Nanobody variants against a DUF5615 domain-containing protein

The target was a DUF5615 domain-containing protein from Dyadobacter.

Target sequence: MKLLLDENVPKRLKLDFPEYEVSTVRELGWNGMRDGDLLREASNEGFAALLTFDKNIRYQQNFSKSSIAVFILIAKNNTYLELTKLSPLIRRLLEKSLNSGPVAVYEGMGA

Starting nanobody, numbered sequentially along the chain: QVQLQESGGGLVQAGGSLRLSCAASGNLSSDDSMGWYRQAPGKEREFVAAIFSDGETFYADSVKGRFTISRDNAKNTVYLQMNSLKPEDTAVYYCASLLKGYWGQGTQVTVSS

All structures and outcomes reported here were predicted computationally, and none was measured in an experiment.

F52Y, in the nanobody's CDR2, ranked worse than the starting design. Phe52 had rested against Lys11, Lys14 and Leu15 on a target helix, whereas the tyrosine variant had no reliable docked position. The added hydroxyl may have been hard to accommodate among leucine and the hydrocarbon stems of two lysines.

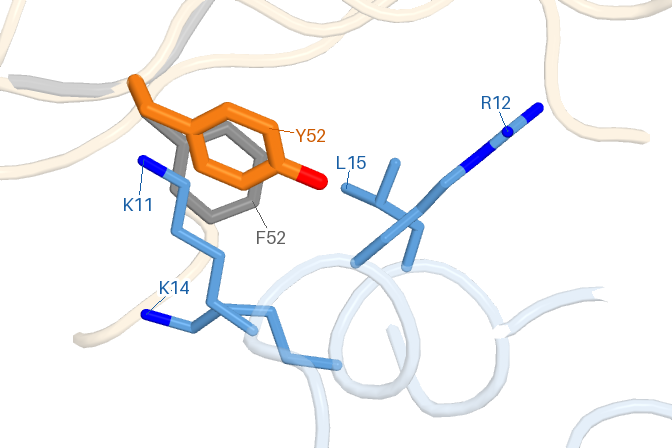
F52Y overlaid on the parent's pose near target Lys11, Arg12, Lys14 and Leu15, with the old side chain gray, the new one orange and target residues blue. Each close-up shows one of several predicted models, with close polar atoms joined by dashes; the description keeps to bonds found in a majority of the models.

F52Y/F58L was also predicted to weaken binding. In the parent, CDR2's Phe58 covered target Lys11, Arg12 and Leu15. With both rings altered, the complex was again uncertain. Since F52Y had hurt by itself, the leucine's effect could not be separated.

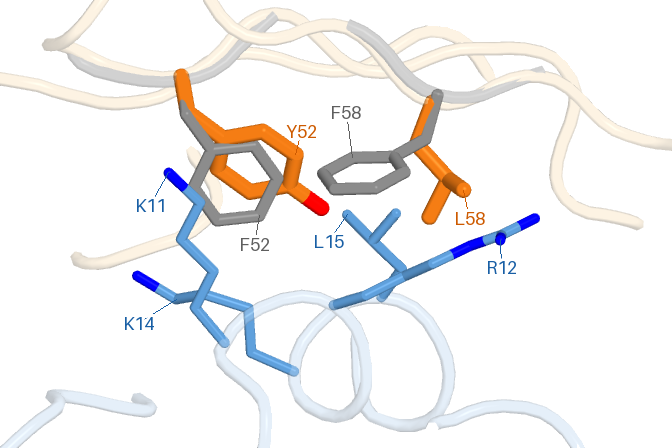
F52Y/F58L on the parent's pose, with target Lys11, Arg12, Lys14 and Leu15.

E56D/K100R left the ranking about where it was. Asp56 in CDR2 kept the packing and salt bridge that glutamate had made with target Lys11, and Arg100 in CDR3 only grazed target Glu21, as lysine had. Both mutations preserved charge, and the parent was kept.

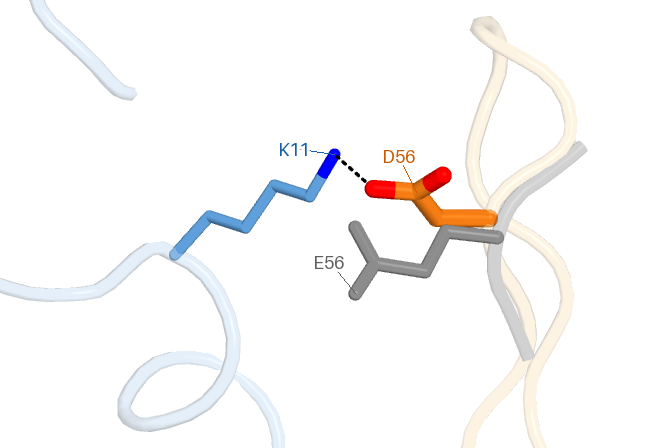
The E56D mutation beside target Lys11.

F58M was expected to hurt. Replacing the ring that lay across target Lys11, Arg12 and Leu15 left no dependable binding mode. A flexible, uncharged chain perhaps offered too little to hold this partly greasy, partly positive patch.

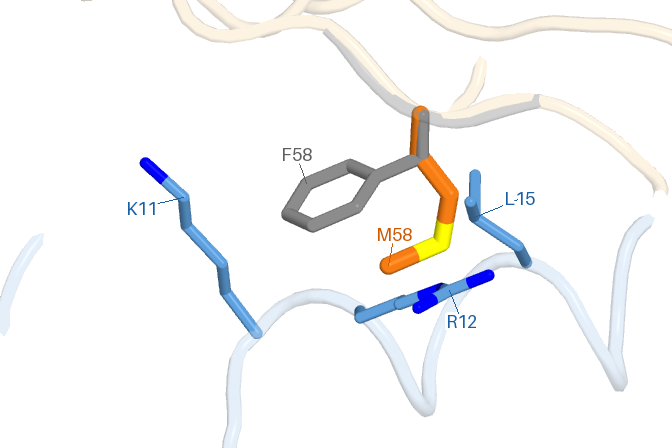
F58M on the parent's pose, with target Lys11, Arg12 and Leu15.

L99N, in CDR3, was predicted to strengthen binding greatly. Leu99 had simply leaned on target Ser23, but Asn99 hydrogen-bonded to target Lys14 and Glu27. An amide can accept a bond from lysine while donating one to glutamate, which probably suited this polar spot. Nearby, the nanobody's Leu98 gained contact with target Pro18, and its framework Trp103 bonded to that proline's backbone. This variant became the parent.

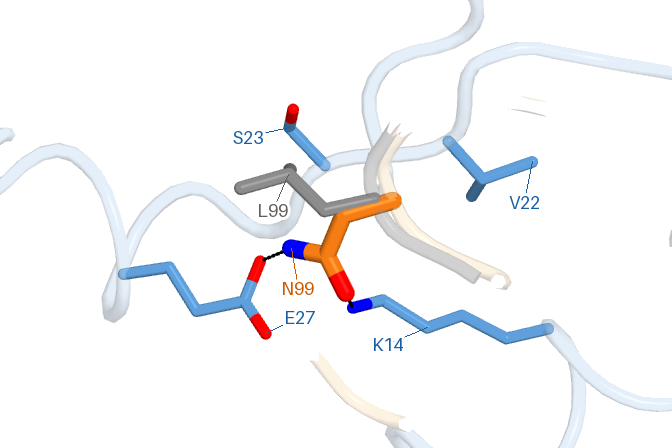
L99N among target Lys14, Val22, Ser23 and Glu27.

N99V ranked far worse than the new parent, and it could not be placed on the target with confidence. Valine is close to asparagine in size but has no polar side-chain atoms, so the lost bonds to target Lys14 and Glu27 were the likely cause.

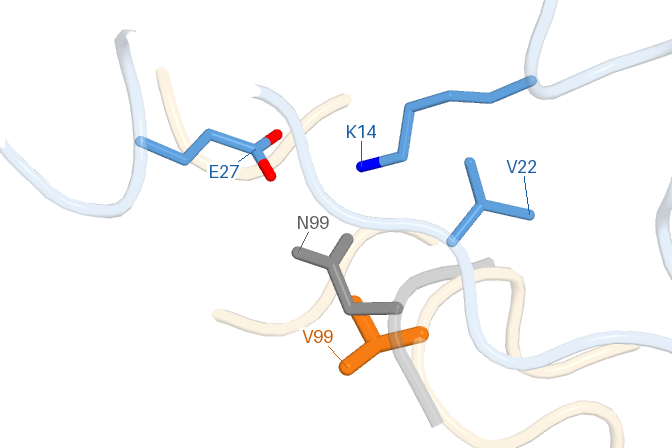
N99V with target Lys14, Val22 and Glu27.

L98I made no appreciable difference to the ranking. This CDR3 side chain traded contact with target Pro18 for contact with Lys14 and Leu15, while the neighboring Asn99 lost its bond to target Glu27. The gains and losses may have offset each other, and leucine was retained.

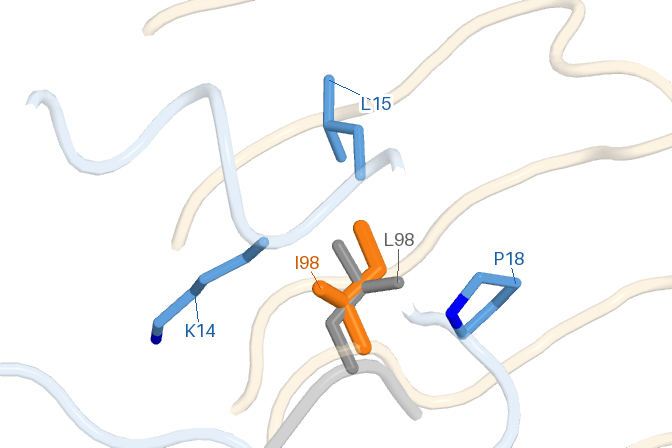
L98I with target Lys14, Leu15 and Pro18.

D54V was predicted to weaken binding. Asp54 in CDR2 had formed a salt bridge with target Lys11, and valine made no lasting contact in its place. The negative charge appeared useful even with the nanobody's Glu56 available to pair with the same lysine.

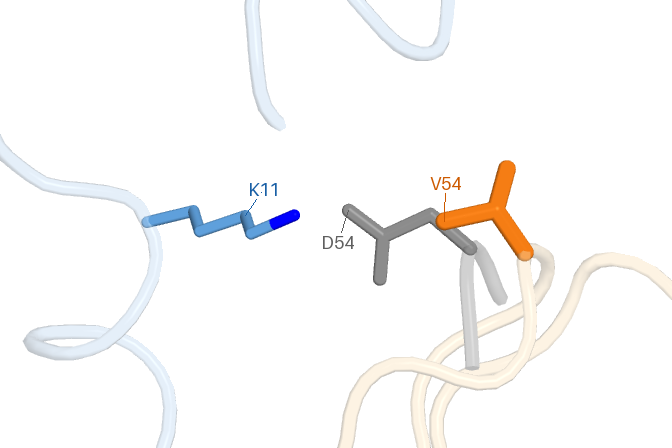
D54V beside target Lys11.

N99Y was expected to hurt badly. The asparagine's bonds to target Lys14 and Glu27 gave way to an unreliable pose. Tyrosine can hydrogen-bond, but its hydroxyl sits at the end of a large ring. Together with the leucine and valine results, this suggested that the site needed a compact polar group.

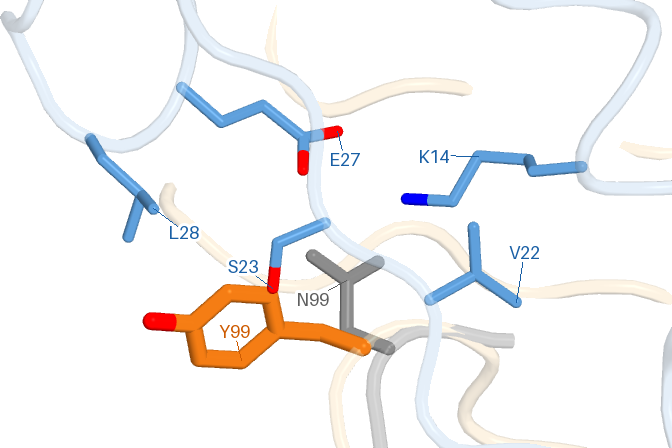
N99Y among target Lys14, Val22, Ser23, Glu27 and Leu28.

S29P/F58E ranked better than the parent. Position 29 in CDR1 had no persistent target contact as either serine or proline. Phe58 had by now been resting on target Arg12 and Leu15, and Glu58 kept the Arg12 contact while adding a salt bridge to it. Elsewhere, the nanobody's Ser33 and Ser53 gained hydrogen bonds to target Glu27, its Phe52 reached Arg12, and its Ala50 drew away from Leu15. The new charge pair, which neither leucine nor methionine could offer, was a plausible explanation, but proline might also have shaped CDR1. Neither mutation was tried alone, and both were carried forward.

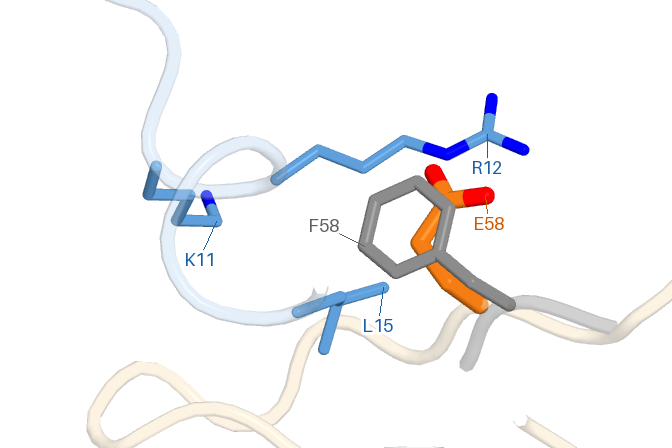
The F58E mutation with target Lys11, Arg12 and Leu15.

F52G/D54L was predicted to weaken binding sharply, and no convincing complex emerged. Glycine removed the ring that spanned target Lys11, Arg12, Lys14 and Leu15, while leucine removed a charge partner for Lys11. Either loss could have contributed.

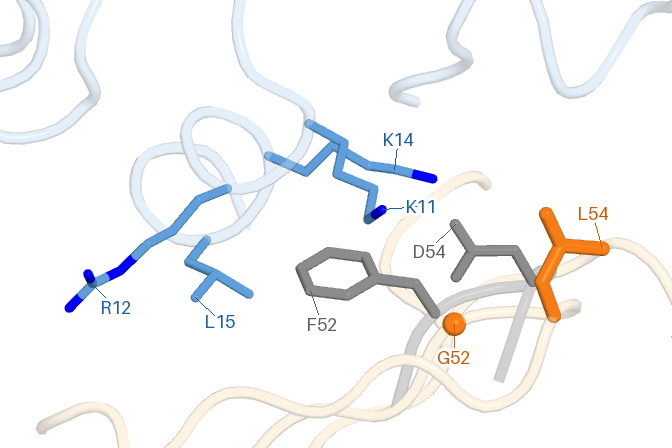
F52G/D54L on the parent's pose, with target Lys11, Arg12, Lys14 and Leu15.

S33Y, in CDR1, ranked far worse. The small hydroxyl of Ser33 had bonded to target Lys14 and Glu27, the same pair that Asn99 engaged. The tyrosine variant had no trustworthy pose, possibly because its ring crowded this polar cluster and carried the hydroxyl too far out.

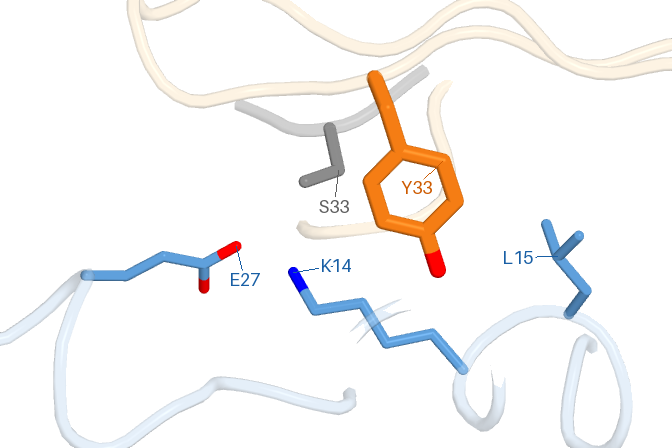
S33Y with target Lys14, Leu15 and Glu27.

A50L was expected to hurt considerably. Ala50 in CDR2 sat just at the edge of contact with target Leu15, and enlarging it left the docking uncertain. Although two leucines are chemically well matched, there was probably too little room, with the nanobody's Phe47 and Phe52 already around Leu15.

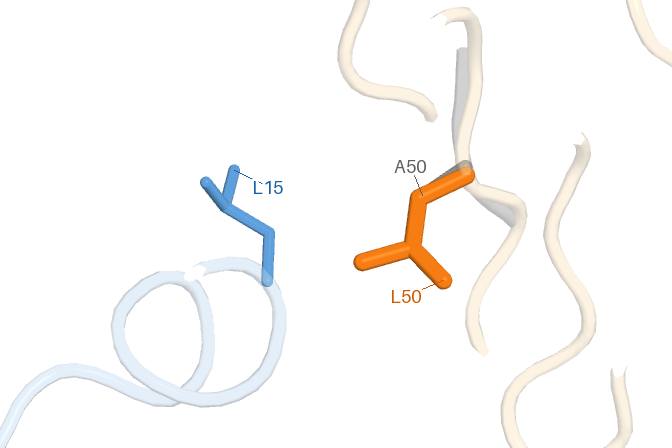
A50L beside target Leu15.

K100S was expected to help. Like the lysine before it, Ser100 in CDR3 only brushed target Glu21, although the nanobody's Ala50 regained its packing against target Leu15. The local contacts did not explain the improvement. Shedding a positive charge may have suited a site rich in lysine and arginine. This variant became the parent.

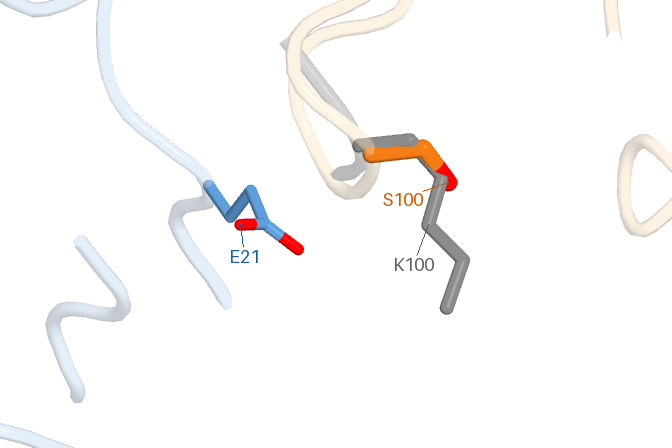
K100S near target Glu21.

E56D, now on its own, ranked level with the parent. Aspartate again reproduced glutamate's packing and salt bridge with target Lys11, suggesting that either length of acidic side chain would serve. Glu56 stayed.

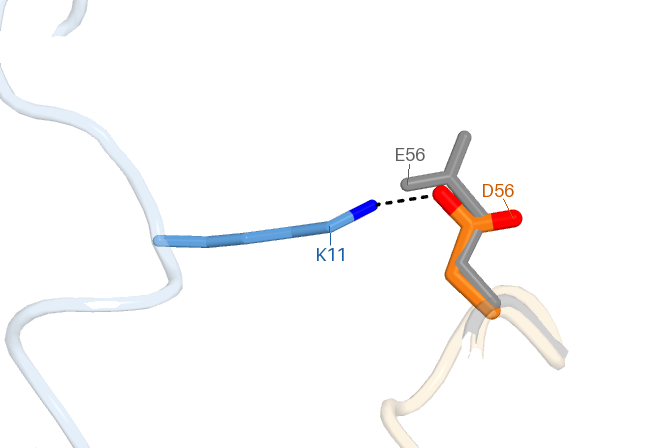
E56D beside target Lys11.

D31N had essentially no effect on predicted binding. Neither aspartate nor asparagine at this CDR1 position held a contact with the target, so the charge presumably mattered little there. The mutation was not kept.

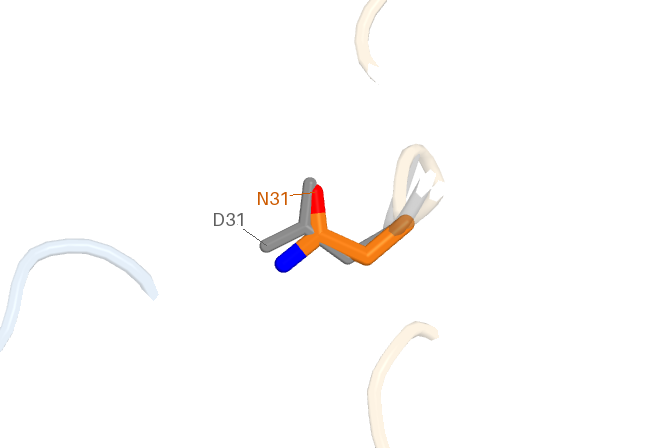
D31N, with no target residue close enough to be drawn.

S33L/F52L ranked far below the parent and gave no credible docked structure. Leu33 could not make serine's hydrogen bonds to target Lys14 and Glu27, and Leu52 lacked the flat ring that had covered Lys11, Arg12, Lys14 and Leu15. The result agreed with earlier variants at both positions but did not show which mutation cost more.

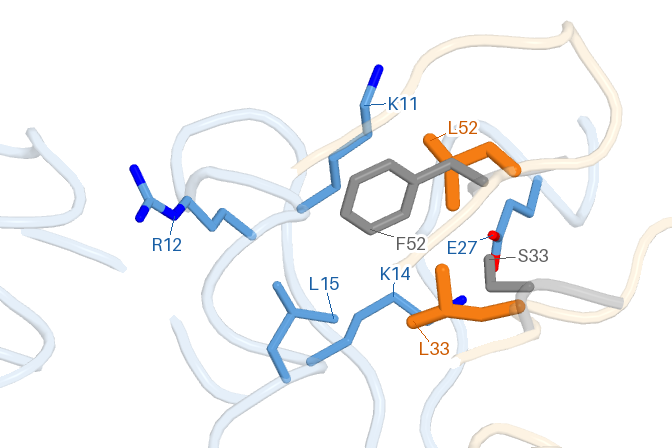
S33L/F52L on the parent's pose, with target Lys11, Arg12, Lys14, Leu15 and Glu27.

The best design overall carried S29P/F58E/L99N/K100S. It ranked far better than the starting nanobody, and its interface was predicted with confidence.

Final sequence: QVQLQESGGGLVQAGGSLRLSCAASGNLPSDDSMGWYRQAPGKEREFVAAIFSDGETEYADSVKGRFTISRDNAKNTVYLQMNSLKPEDTAVYYCASLNSGYWGQGTQVTVSS

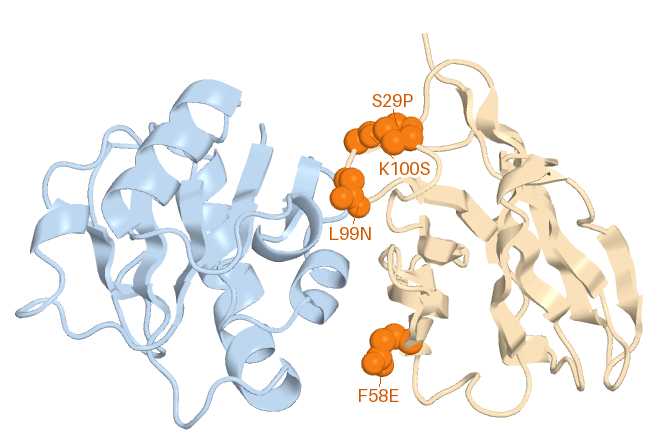
The final complex, with the target pale blue, the nanobody pale orange and the side chains that differ from the start shown as orange spheres.

For this target, the predictions favored a snug hydrophobic center with well-matched polar groups around it. Target Leu15 was surrounded by the nanobody's Phe47, Ala50 and Phe52, with framework Tyr37 bonding to its backbone. Position 52 did best as phenylalanine and position 50 as a small residue. Target Pro18 was covered by the nanobody's Tyr37, Leu98 and Trp103, and Leu98 also made a backbone hydrogen bond to target Val22. Isoleucine was tolerated at 98.

Target Lys14 and Glu27 favored compact hydrogen-bonding partners. Asn99, the largest predicted gain from a single mutation, and Ser33 each engaged both, and Ser53 added a bond to Glu27. The target's positive side chains favored acids on the nanobody: Asp54 and either glutamate or aspartate at 56 for Lys11, and Glu58 for Arg12, though Glu58 was only seen together with Pro29. At position 100, serine was preferred to lysine for reasons that remained unclear.

The predictions argued against hydrophobic or bulky side chains at 33 and 99, leucine at 50, replacing Phe52 even with tyrosine, giving up the acid at 54, and methionine at 58.